# Mutations in a helical minibinder against a Paenibacillus LexA DNA binding domain-containing protein

Target sequence: MTDKNLTPKQARTLEVIQSFIAKNGYSPTVREVANLLNLYSSSTAFRHIDLLCQKGYISKSSDGPRTIRILRGSDNQEIIVEGMKEVLQFYADRLNWEFITDKSAPVLADGGERARAVLKRVYGGSS

Starting binder sequence: NEEEEEEEEEEKEEEKEEKIKIVLKNLEGKIKKLAMLAKLAARFFKEGILSPSKFKKFGKKIFKKIDQVLDVLDYIQNN

The two are predicted to dock like this:
């Protein structure tokens, strides 16, 4: 079921942010969002992001880059499935179970958080 | 005609949504279990119950299961 509260451009903007976080585990900068949308100017990306904030889908802090948090993920089921597959691929990657220090491995640091985030469709709200 | 084309588009969209619902149902269950297993593995390592080698061995079992799930999902989505 597609969310009817968003214009196509707003829906696409939410989708690229959600996919970025699902793939990378951190939020995109505004410039990265502009690039993913094939926009020359970040001002257009700023406007889409601001509208998503106003509608309650994301929050963003002015205190620096990578502050976008998803409060309500996309209702586009293809994007939800994509995110779930990215999460499975993270845990299916042998290197993510290998220790990069004597006390840390990517899955150890994650502790299942990527899986919980995709199920809740809320990203960037760690605990 | 235009009416028949609209009906075909609606039927294709409904069929696609039904296939995706089936995929979502399968994935949600698997991801819930995975969240629990990853949380337990991290906790048991931090508590000293799992050695680094046992943590990696646990991961081998998990990613083998995930590969099988991903293969099935790819088949469903492409057919």
């Amino acid at each position: 079921m597609t969310d009817k509260n968003l214009t196509p451009k707003q829906a696409r903007t939410l989708e690229v942010i959600q996919s970025f976080i699902a793939k990378n585990g951190y939020s995109p900068t505004v410039r990265e969002v502009a690039n993913l949308l094939n926009l020359y100017s970040s001002s257009t990306a700023f406007r889409h992001i601001d509208l998503l904030c106003q509608k309650g889908y994301i929050s963003k802090s002015s205190d620096g880059p990578r502050t976008i948090r998803i409060l309500r993920g996309s209702d586009n089921q293809e994007i939800i499935v994509e995110g779930m597959k990215e999460v499975l691929q993270f845990y299916a990657d042998r290197l993510n179970w290998e220790f990069i220090t004597d006390k840390s491995a990517p899955v150890l640091a994650d502790g299942g958080e990527r899986a919980r985030a995709v199920l809740k469709r809320v990203y960037g709200g760690s605990s | 005609n235009e009416e028949e084309e609209e009906e075909e588009e609606e039927e294709k969209e409904e069929e696609k949504e039904e296939k995706i619902k089936i995929v979502l149902k399968n994935l949600e269950g698997k991801i819930k279990k995975l969240a629990m297993l990853a949380k337990l593995a991290a906790r048991f390592f931090k508590e000293g119950i799992l050695s680094p080698s046992k943590f990696k061995k646990f991961g081998k079992k998990i990613f083998k299961k995930i590969d099988q799930v991903l293969d099935v999902l790819d088949y469903i989505q492409n057919n």

The target was a LexA DNA binding domain-containing protein from Paenibacillus, and the binder was a 79-residue design with two helices. The starting site ran along the target's helical residues from Gln77 to Ala92, over Trp97, Phe99 and Leu108, and on to Ala115, Val118 and Leu119. It was largely hydrophobic, with Glu78, Lys85 and Glu98 offering charged partners. All structures and outcomes described here were computed, and none was tested in the laboratory.

Each variant carried mutations in the binder and was compared with the running best, initially the starting design.

## Lys39Met

Lys39Met ranked far worse, and no reliable binding pose was found. In the binder's first helix, Lys39 had only grazed target Gly111, Gly112 and Arg116. Such light contact does not readily explain the loss, though this position may favor a polar side chain.

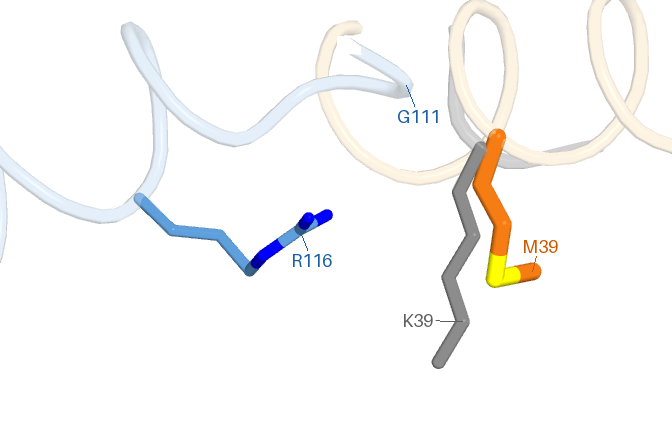
Lys39Met laid onto the earlier pose near target Gly111 and Arg116, with the old side chain gray, the new one orange and target residues blue. Throughout, dashed lines are the polar contacts of just the one model drawn; the text goes by what most predictions agree on, which may be fewer bonds.

## Pro52Leu

Pro52Leu caused a large predicted loss and left the pose uncertain. Binder Pro52, in the second helix, had rested against target Phe99. Leucine is also hydrophobic, so the compact ring or its constraint on the backbone may have been what mattered.

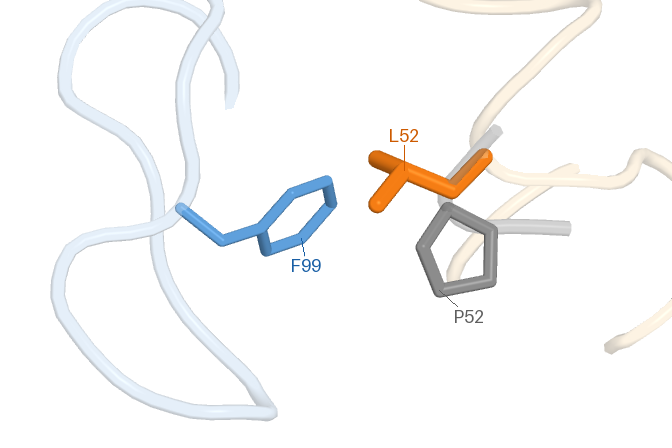
Pro52Leu laid onto the earlier pose beside target Phe99.

## Leu27Met/Lys32Phe/Phe55Gln

With Leu27Met/Lys32Phe/Phe55Gln, predicted affinity decreased sharply and the binder could not be placed with confidence. Binder Leu27 had contacted target Val81 and Met84, Lys32 had met target Leu119, and Phe55 had lain against target Trp97, Phe99, Val107 and Leu108. Polar glutamine seems ill suited to that hydrophobic cluster, but its share of the loss was not isolated.

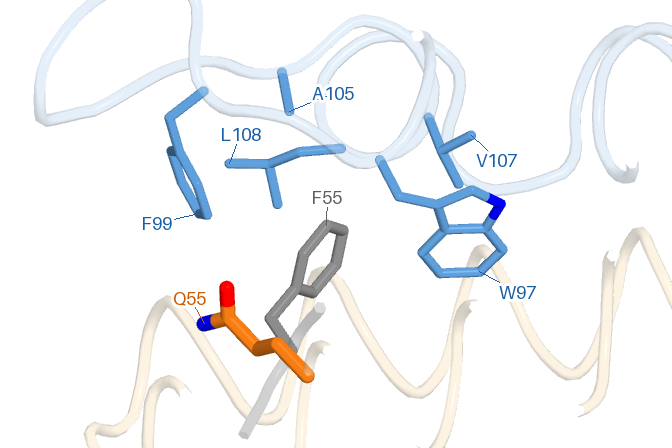
Phe55Gln laid onto the earlier pose among target Trp97, Phe99, Val107 and Leu108.

## Phe58Glu

Phe58Glu made the modelled interaction much weaker, with no dependable pose. Binder Phe58 had packed against target Trp97, and exchanging an aromatic ring for a carboxylate probably left the indole without a suitable neighbor.

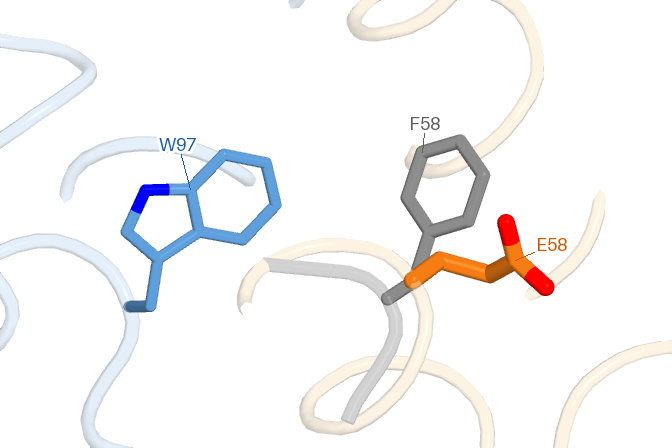
Phe58Glu beside target Trp97.

## Lys16Ala/Ala42Lys/Gly59Ser

Lys16Ala/Ala42Lys/Gly59Ser ranked worse. Truncating binder Lys16 removed its salt bridge to target Glu78. The new Lys42 retained contact with target Leu108, reached Gly111 and hydrogen-bonded to the Ala109 backbone, while binder Ser59 pressed more closely on target Trp97 than glycine had. Binder Lys56 also lost its salt bridge to target Glu98. The lost ion pairs may have outweighed the additions.

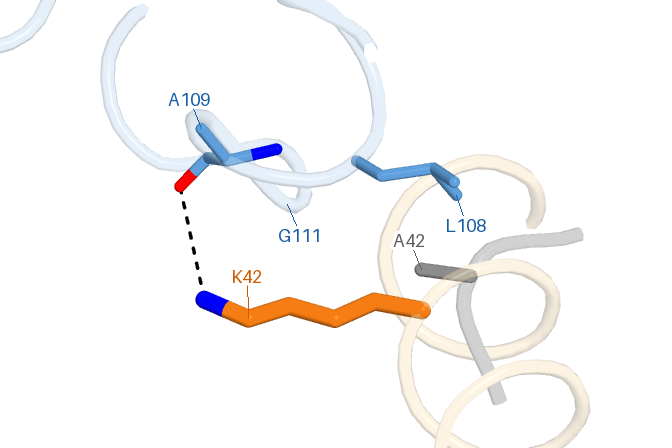
Ala42Lys near target Leu108, Ala109 and Gly111.

## Ala42Val

Ala42Val produced a large predicted loss. Like the alanine it replaced, binder Val42 contacted target Leu108, so the contacts offer no explanation. Valine branches close to the backbone and is a poorer helix former, which may make it harder to accommodate here than alanine or flexible lysine.

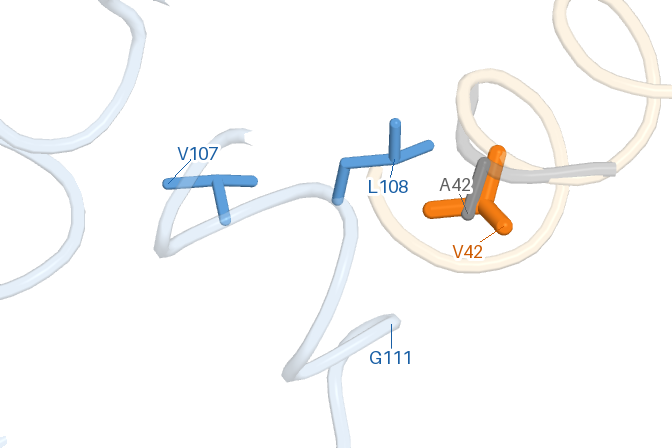
Ala42Val near target Val107, Leu108 and Gly111.

## Glu28Phe/Val69Ile/Asp74Tyr

Glu28Phe/Val69Ile/Asp74Tyr ranked far worse and yielded no trustworthy pose. Binder Glu28 had lain against target Leu119, Val69 had brushed target Leu88, and Asp74 had formed a salt bridge with target Lys85. Tyrosine cannot supply that charge, although added bulk at any of these positions could also have contributed.

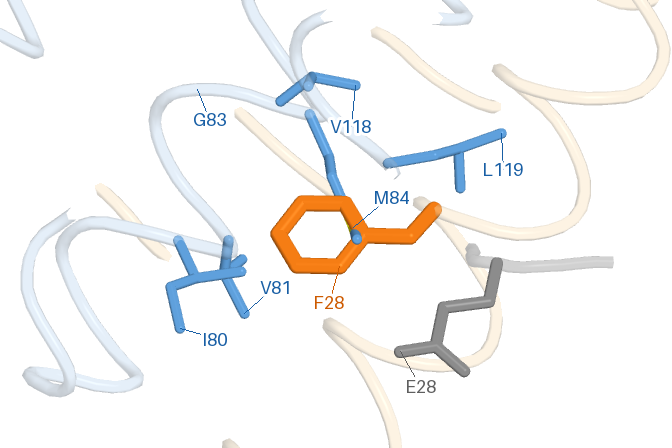
Glu28Phe laid onto the earlier pose near target Met84, Val118 and Leu119.

## Phe55Met

Predicted affinity decreased with Phe55Met. Binder Met55 still reached target Trp97, Phe99, Val107 and Leu108, but the neighboring Lys56 lost its salt bridge to target Glu98. Hydrophobicity alone was apparently insufficient, and a rigid, flat ring may fit this cluster better than a flexible chain.

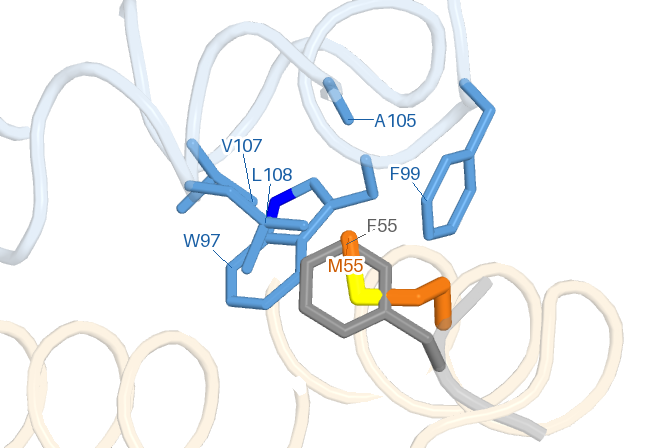
Phe55Met among target Trp97, Phe99, Val107 and Leu108.

## Glu28Asp/Phe55Glu/Leu73Asn

The modelled interaction grew weaker with Glu28Asp/Phe55Glu/Leu73Asn. Binder Asp28 stayed on target Leu119, whereas Asn73 gave up leucine's light touch on target Leu88. Binder Glu55 kept only Phe99 of the target's hydrophobic cluster, and Phe58 lost contact with target Trp97. This was consistent with an aromatic preference at position 55, though the accompanying mutations may have contributed.

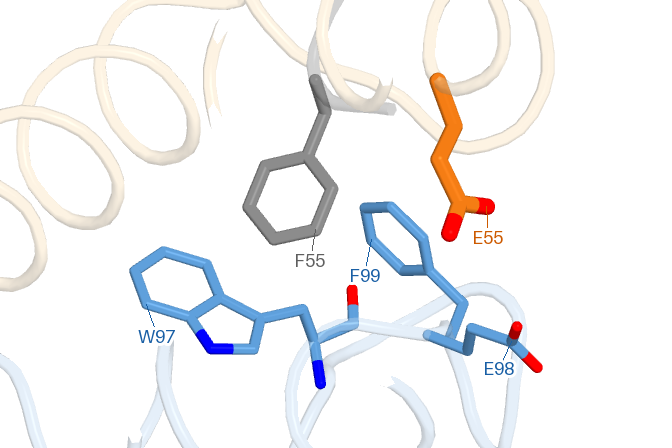
Phe55Glu near target Trp97, Glu98 and Phe99, with the old binder laid onto the new pose.

## Glu17Arg

Glu17Arg ranked better and became the running best. Neither side chain at this position in the first helix made a persistent target contact, so the cause was unclear. Reversing a charge on a glutamate-rich helix may have eased repulsion within the binder or with acidic target residues.

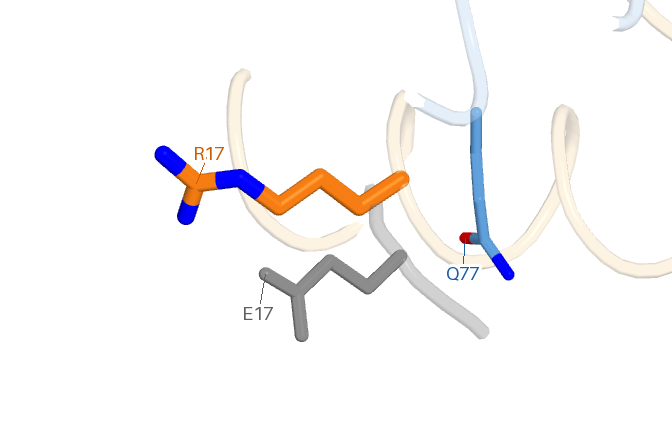
Glu17Arg near target Gln77.

## Glu13Tyr/Glu14Met/Lys46Arg

Glu13Tyr/Glu14Met/Lys46Arg, added to Glu17Arg, brought a predicted gain and became the running best. None of the replaced residues had engaged the target consistently. Binder Tyr13 now lay against target Arg12 and Glu15 and hydrogen-bonded to the latter, Arg46 grazed target Leu108, and Met14 made no lasting contact. Binder Glu2, Glu5 and Glu6 also engaged target Thr44, Tyr40 and Lys9, respectively. This extension onto the target's N-terminal region plausibly explained the gain, but no single mutation could be credited.

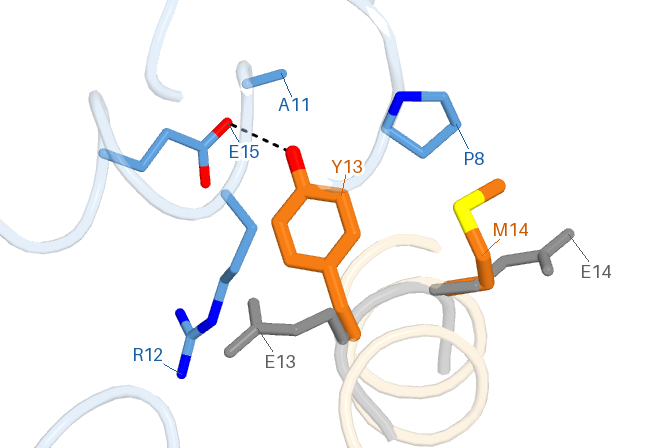
Glu13Tyr and Glu14Met near target Pro8, Arg12 and Glu15, with the old binder laid onto the new pose.

## Gly59Arg

Gly59Arg lowered predicted affinity greatly. Where glycine had scarcely reached target Trp97, binder Arg59 packed against it and formed a salt bridge with target Glu98. However, the pose shifted, and binder Glu2, Glu5 and Glu6 lost their recently gained contacts. Together with the earlier serine variant, this suggested that little room is available at position 59.

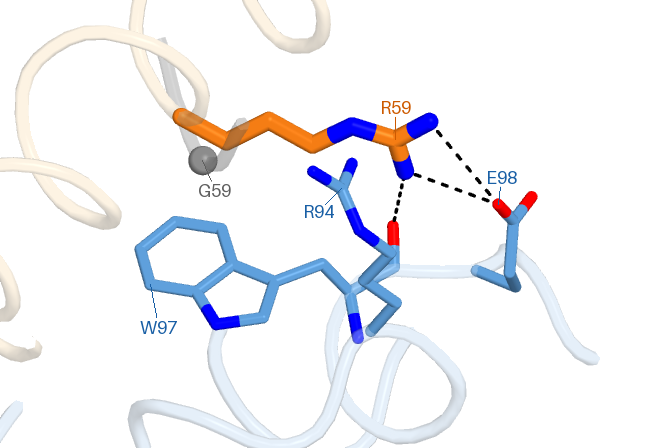
Gly59Arg near target Arg94, Trp97 and Glu98.

## Ile20Val/Ile66Glu/Leu70Ile

Ile20Val/Ile66Glu/Leu70Ile ranked far worse. Binder Val20 preserved the contacts with target Gln77 and Glu78, but Glu66 lost isoleucine's packing against target Leu88, Tyr91 and Ala92. Binder Ile70 met target Gln89 instead of Lys85 and Leu88, and several N-terminal contacts disappeared. A charge facing the hydrophobic patch was a likely, though unseparated, cause.

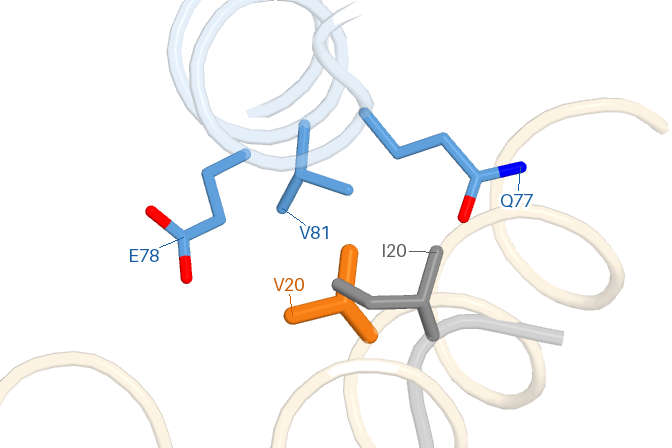
Ile20Val near target Gln77, Glu78 and Val81.

## Arg17Trp/Ala35Leu/Phe58Val

A large predicted loss followed Arg17Trp/Ala35Leu/Phe58Val, and the pose was unresolved. In the running best, binder Arg17 had come to form a salt bridge with target Glu15, Ala35 sat lightly against target Gly111, Gly112, Ala115 and Arg116, and Phe58 covered target Trp97. Lost charge pairing, crowding at position 35 and removal of the ring at 58 were all possible causes.

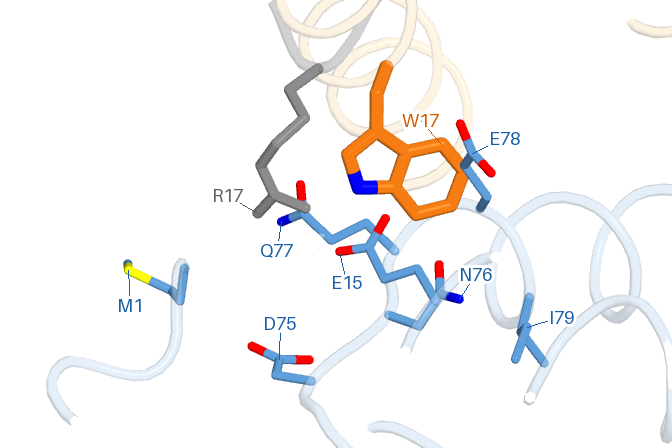
Arg17Trp laid onto the earlier pose near target Glu15, Asp75, Gln77 and Glu78.

## Glu2Leu/Glu10Leu/Phe45Ile

Glu2Leu/Glu10Leu/Phe45Ile weakened the modelled interaction. Binder Leu2 could not retain the hydrogen bond to target Thr44, and Leu10 kept target Lys9 but lost Pro8. Binder Ile45 preserved contact with target Phe99 and Leu108 and added Lys103. Salt bridges from binder Glu6 and Lys16 to target Lys9 and Glu78 also vanished, suggesting that the polar contacts suffered most.

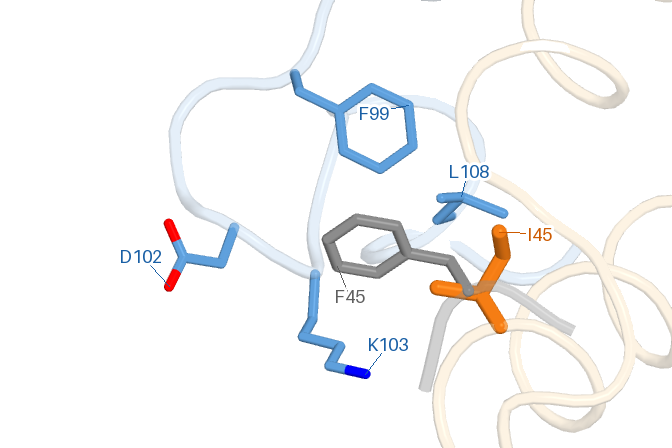
Phe45Ile near target Phe99, Lys103 and Leu108.

## Leu34Thr

Predicted affinity increased with Leu34Thr, which became the running best. Binder Thr34 contacted target Tyr91, as leucine had, while binder Lys30, Ala38 and Arg46 settled against target Leu88, Tyr91 and Leu108, respectively. The smaller side chain may have let the first helix seat more closely. The gain came although binder Arg17, Phe58 and Leu70 lost their respective contacts with target Glu15, Trp97 and Lys85.

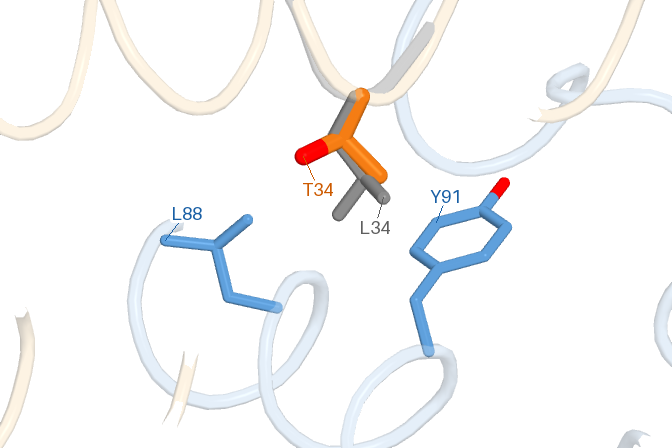
Leu34Thr near target Leu88 and Tyr91.

## The resulting design and the target's preferences

The best design overall combined Glu13Tyr/Glu14Met/Glu17Arg/Leu34Thr/Lys46Arg. It ranked far better than the start, and its interface was predicted with confidence.

Final binder sequence: NEEEEEEEEEEKYMEKREKIKIVLKNLEGKIKKTAMLAKLAARFFREGILSPSKFKKFGKKIFKKIDQVLDVLDYIQNN

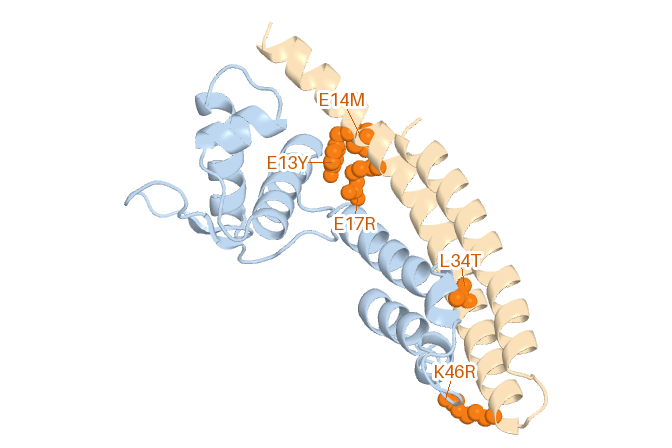
The final complex, with the target pale blue, the binder pale orange and side chains that differ from the start shown as orange spheres.

The predictions favor a hydrophobic core in which binder Leu24, Leu27, Ile31, Ile66 and Leu70 cover the target surface around Val81, Met84, Leu88 and Leu119. Next to it, binder Phe45, Pro52, Phe55, Ile62 and Phe63 enclose the target's Trp97, Phe99 and Leu108. Phenylalanine was preferred at position 55 and proline at 52. Both variants that replaced Phe58 fared badly, even though it made no steady contact in the final model.

Around this core, the predictions favor charged binder residues: Lys16, Lys56 and Asp74 opposite target Glu78, Glu98 and Lys85, together with Arg17 and Lys39. The first helix can also reach the target's N-terminal region through Tyr13 and its early glutamates. Compact side chains appear best at binder positions 34, 42 and 59, as threonine, alanine and glycine. The results argue against placing carboxylates on the hydrophobic patches, replacing polar partners with hydrophobic residues, or adding bulk where the binder already lies close to the target.